# Tuning a minibinder against DinB

Target, damage-inducible protein DinB from Gammaproteobacteria: MTDIYKISKESLLLLAEYNVWATQRLLNSLKPLSDDELHCDAGLFFGSILGTLNHLLVGEHLLWYARFAQSISPKMTLNAIVEQDPVQLFIELESRAKNWITFLEQLDQENLNSQFSYQTASGEAKCLPYAATLLHVFKHATQHRGQITAALTGLGYECPELDLVYMLVEKHASFLDTE

Starting minibinder, 94 residues: GVAEVEALFEELNQLVADFLEGVKGLDAEEANVLKNEFLAEFAKRYNGVADAIEEADLTDEQRAAFQNQLRVTLRRLMSSPQFIAVYEKTRGLN

The site combines a DinB loop, I72 to E83, with nearby helical residues such as L62, Q70, E92 and R96. Binder helix 2 follows the loop from I72 to K75. Helix 3 covers a hydrophobic patch around target L62, M76 and V82 and reaches the charged residues beside it, while helix 4 rests against target Q70.

All structures and outcomes here are computed predictions that have not been tested experimentally.

## Helix 3 and the scaffold

With R71L, binding would probably improve. The binder's original arginine, on helix 3, lies against target M76, A80 and V82 and hydrogen-bonds to T77. Leucine keeps only M76 and V82. The likely explanation is that this greasy patch suits a modest nonpolar side chain better than a partly buried charge. R71L becomes the running best.

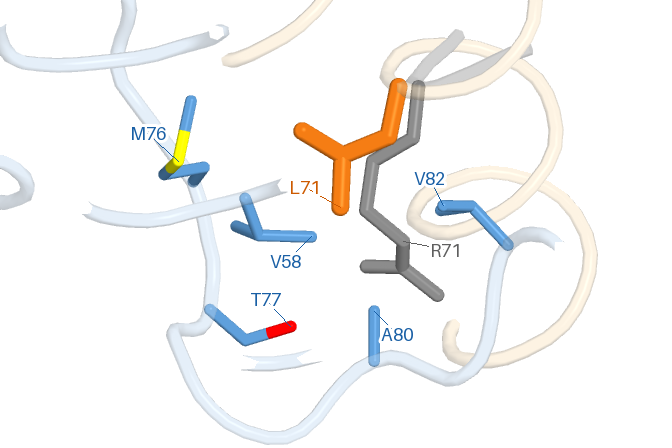
R71L near target V58, M76, T77, A80 and V82, with the old side chain gray, the new one orange and target residues blue. Dashes in these pictures mark polar contacts in a single prediction; the discussion ignores those that don't recur across predictions.

Next is L20F, and this mutant is predicted to bind more strongly than the running best. Position 20 is on binder helix 1, where neither side chain makes lasting contact with DinB, so the contacts don't explain the gain. Better packing within the binder is one possibility. L20F is carried forward.

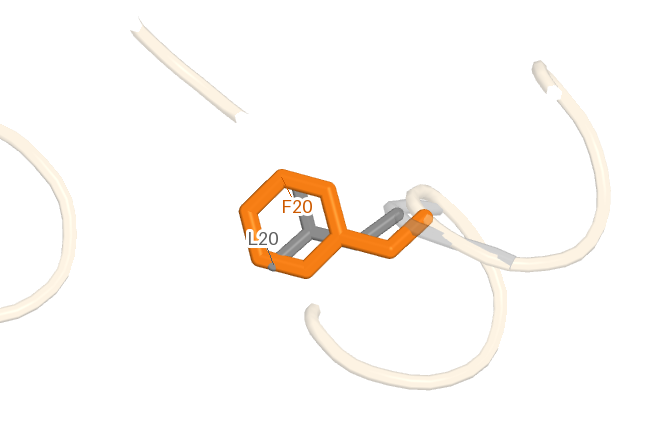
L20F, with no target residue near enough to be drawn.

For the mutant carrying N68E and R75D, both on helix 3, predicted association is strongly disfavored relative to the running best. Position 68 only grazes the target either way. R75, however, forms salt bridges with target E83 and E92 and a hydrogen bond to the V82 backbone. Aspartate loses these and, despite pairing with target R96, puts a negative charge beside E92. The charge reversal is the likelier culprit, though it isn't tested alone. Neither substitution is kept.

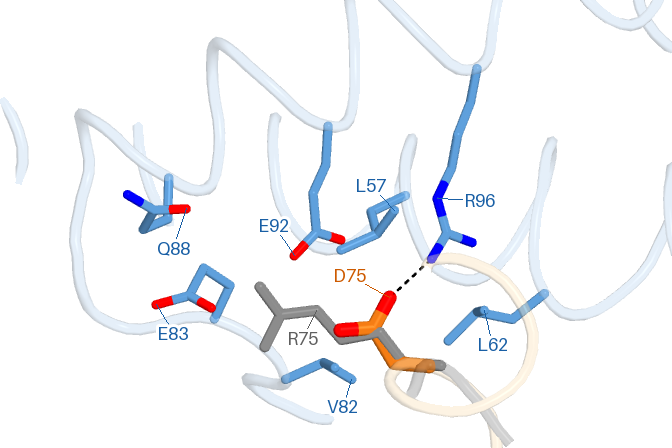
R75D among target L62, V82, E83, E92 and R96.

On L71M, the verdict is an equivalent binder in the model. Methionine retains leucine's contacts with target M76 and V82 and adds V58 and A80. The extra reach brings no clear benefit, perhaps because ordering a flexible side chain has its own cost. Leucine stays.

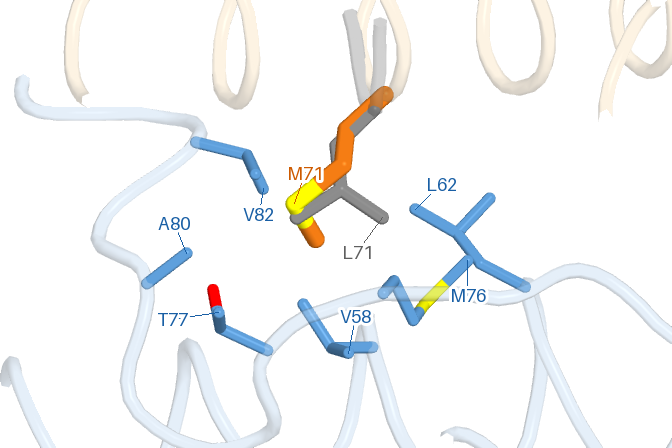
L71M beside target V58, M76, A80 and V82.

Here's the takeaway for L71F: predicted binding deteriorates. The ring keeps target M76 and V82 and adds A80, but binder L74 loses contact with target L62, and binder R75 sits near the like charge of target R96. Since flexible methionine is tolerated, rigid bulk may be unsettling the neighbors. The running best is unchanged.

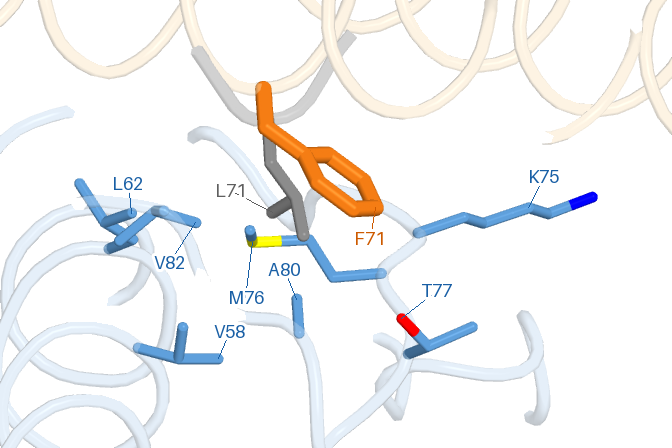
L71F with target L62, M76, A80 and V82.

## Around target L62, Q70 and I72

Making F83M on helix 4 would probably leave binding about where it is. Phenylalanine leans on target Q70, whereas methionine has no consistent partner on DinB. Binder Y87 meanwhile gains a hydrogen bond to Q70, so the ring's contact may be either dispensable or compensated. F83 is retained.

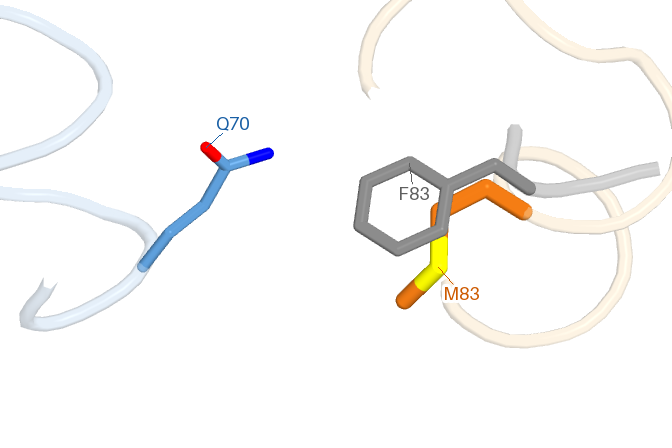
F83M beside target Q70.

With A43V on helix 2, the mutant is predicted to bind far more weakly than the running best. Both side chains touch target I72, but the surroundings change: binder F42 leaves I72, N47 loses its hydrogen bond to the target S73 backbone, and A50 leaves target K75. This suggests a tight fit in which branched valine wedges the helix away from the loop. Alanine stays.

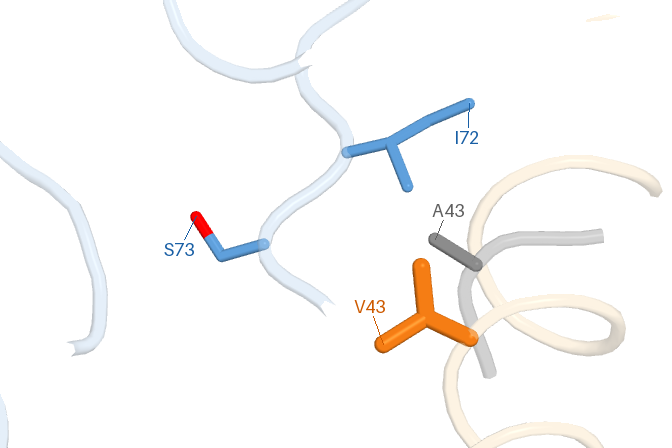
A43V next to target I72 and S73.

For N68Y together with L74Y on helix 3, modelled association is heavily disfavored against the running best. Y68 makes fuller contact with target V82. Y74 keeps target L62 and P74, adding M76 and a hydrogen bond to the L62 backbone. Elsewhere, though, binder F42 loses target I72 and binder M78 loses target A66. The larger rings may disturb the overall fit, but their effects can't be separated. Both are dropped.

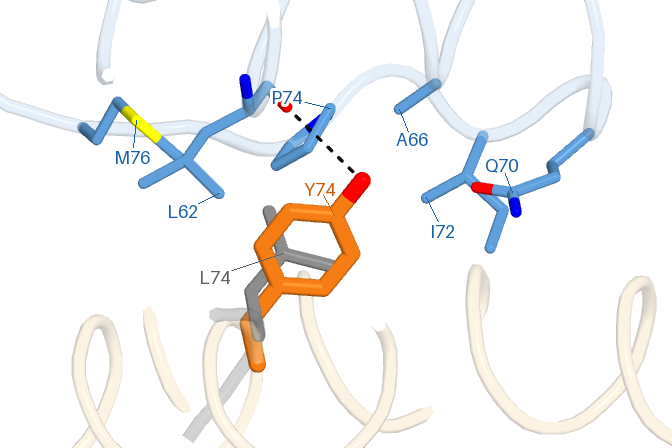
L74Y among target L62, A66, I72, P74 and M76.

The predicted verdict on L39Y plus M78R is a severely impaired binder. In the running best, L39 on helix 2 touches target Q70, and M78 on helix 3 nestles against target L62, A66 and Q70. The mutant can't be placed reliably on DinB, so there are no new contacts to interpret. Added bulk at 39 or a charge in the largely nonpolar setting of 78 could each contribute. Neither is carried forward.

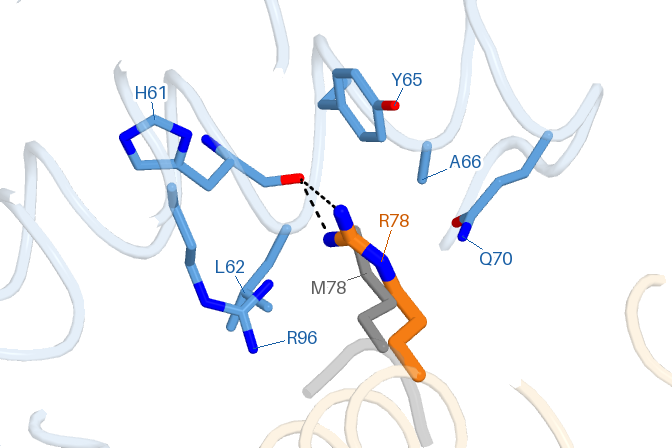
M78R with target L62, A66, Q70 and R96.

The takeaway for M78F is that computed binding weakens. Phenylalanine keeps target Q70 and reaches I72, but gives up L62 and A66. Methionine can probably bend toward that helical surface in a way a flat ring cannot. M78 remains.

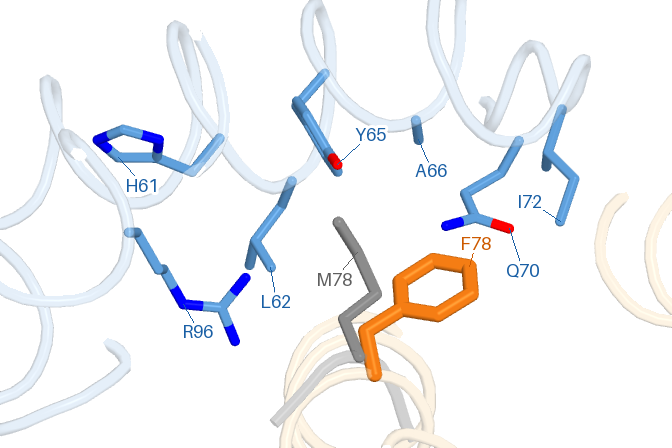
M78F near target L62, A66, Q70 and I72.

## Helix 2 along the target loop

Introducing D51P would probably compromise binding badly. The binder's aspartate forms a salt bridge with target K75, and the proline mutant has no dependable bound arrangement. Proline removes both the charge and the backbone NH used in helical hydrogen bonding, so the damage may reflect a distorted helix as much as a lost ion pair. D51 stays.

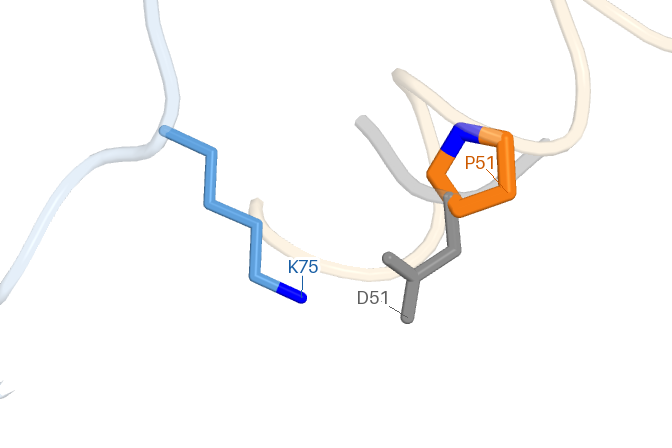
D51P beside target K75.

The F42L mutant is expected to bind more weakly than the running best. Leucine still touches target I72, as phenylalanine does, and binder N68 even gains a hydrogen bond to the target I81 backbone. These contacts don't account for the decline, though the ring may simply fill the space better. F42 is kept.

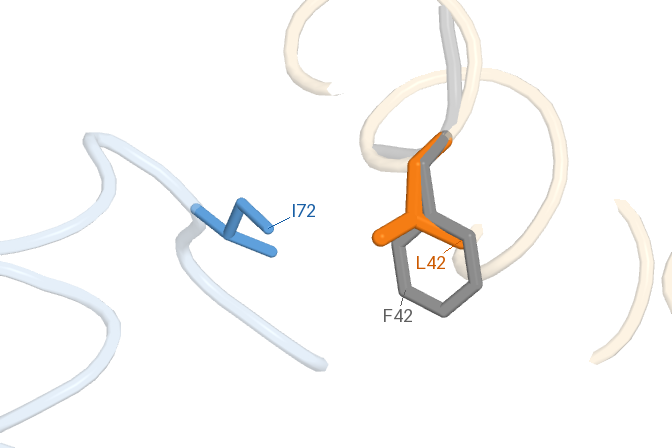
F42L next to target I72.

For the binder carrying N47Q, predicted association is far less favorable than for the running best. Asparagine hydrogen-bonds to the backbone of target S73 and K75 and also rests against K75. With glutamine, the binder's placement becomes uncertain. Backbone partners have little freedom to adjust, so an extra methylene plausibly puts the same amide group out of register. N47 stays.

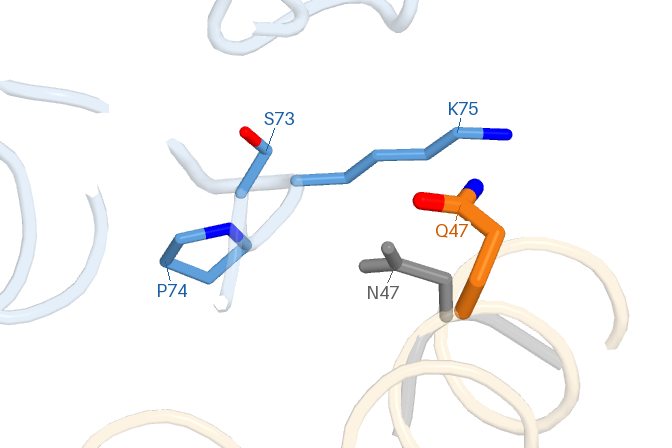
N47Q laid onto the earlier design's pose, with target S73, P74 and K75.

On A50W, the computed verdict is an improved binder. Alanine reaches only target K75, while tryptophan spreads across K75, M76 and T77. Binder Y46 and N68 also gain hydrogen bonds to the target backbone, at K75 and I81 respectively. There seems to be room here for a broad ring that covers more of the loop. A50W joins the running best.

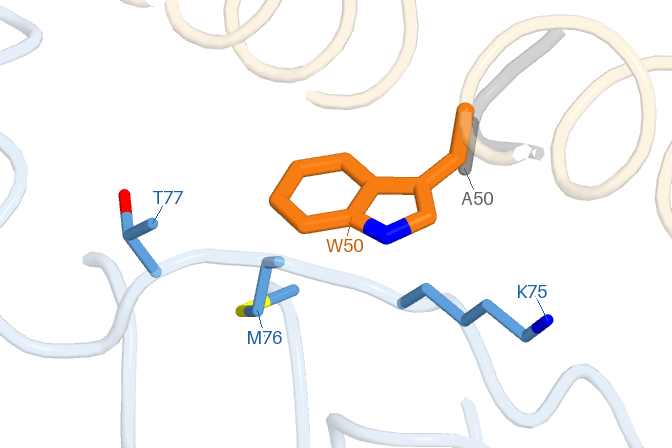
A50W with target K75, M76 and T77.

## Helices 3 and 4

Here's the takeaway for L71A with Y87E: predicted binding improves. On helix 3, leucine touches target V58, L62, M76 and V82 in the running best, while alanine keeps just M76. On helix 4, glutamate only brushes target Q70, where tyrosine makes firm contact.

Elsewhere, binder Q67 meets target T77, M78 gains a backbone hydrogen bond with target R96, and S79 gains a hydrogen bond to target E92. Binder R75 loses its hydrogen bonds with target V82 and R96 and its packing against E92, but keeps its salt bridges. Helix 3 may be settling differently, although neither substitution can be credited alone. Both are kept.

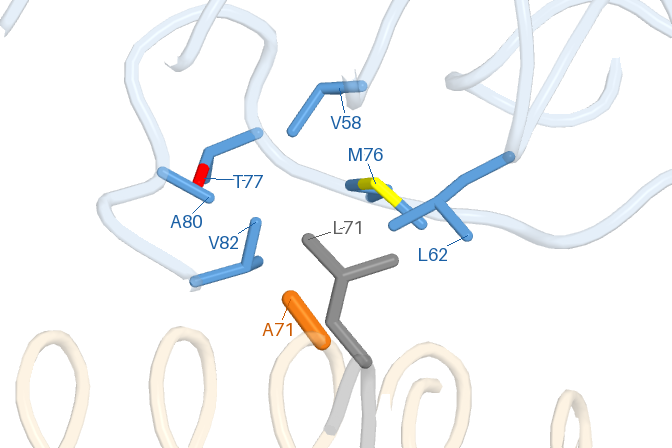
L71A near target V58, L62, M76 and V82.

## The whole interface

The best design overall carries L20F, A50W, R71A and Y87E relative to the start. It is predicted to bind far better than the starting design, and its interface is modelled with confidence.

Its sequence: GVAEVEALFEELNQLVADFFEGVKGLDAEEANVLKNEFLAEFAKRYNGVWDAIEEADLTDEQRAAFQNQLAVTLRRLMSSPQFIAVEEKTRGLN

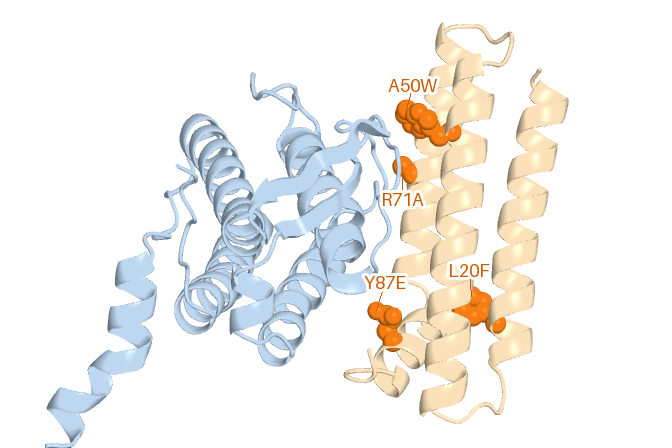
The final complex, with DinB pale blue, the binder pale orange and side chains that differ from the start as orange spheres.

So what does DinB want from a binder? Along helix 2, the predictions favor a close fit to the target loop: a tiny A43 against target I72, phenylalanine over leucine at 42, and Y46 and N47 bonding to the loop backbone. They also favor a broad aromatic at 50 over target K75 to T77, with the acidic D51 paired to K75.

On helix 3, they favor leucine at 74 and flexible methionine at 78 against target L62, plus a positive R75 facing target E83 and E92, with S79 bonding nearby. Position 71 does best with a nonpolar, nonaromatic side chain: leucine, methionine or, alongside W50 and E87, alanine. The helix 4 aromatics look less important, and phenylalanine at 20 helps from outside the interface.

The predictions argue against added bulk at binder position 43, a longer amide at 47, proline at 51 and phenylalanine at 71 or 78. Tyrosine at 74, an acid at 75 and arginine at 78 also look risky, though each is seen only alongside another substitution.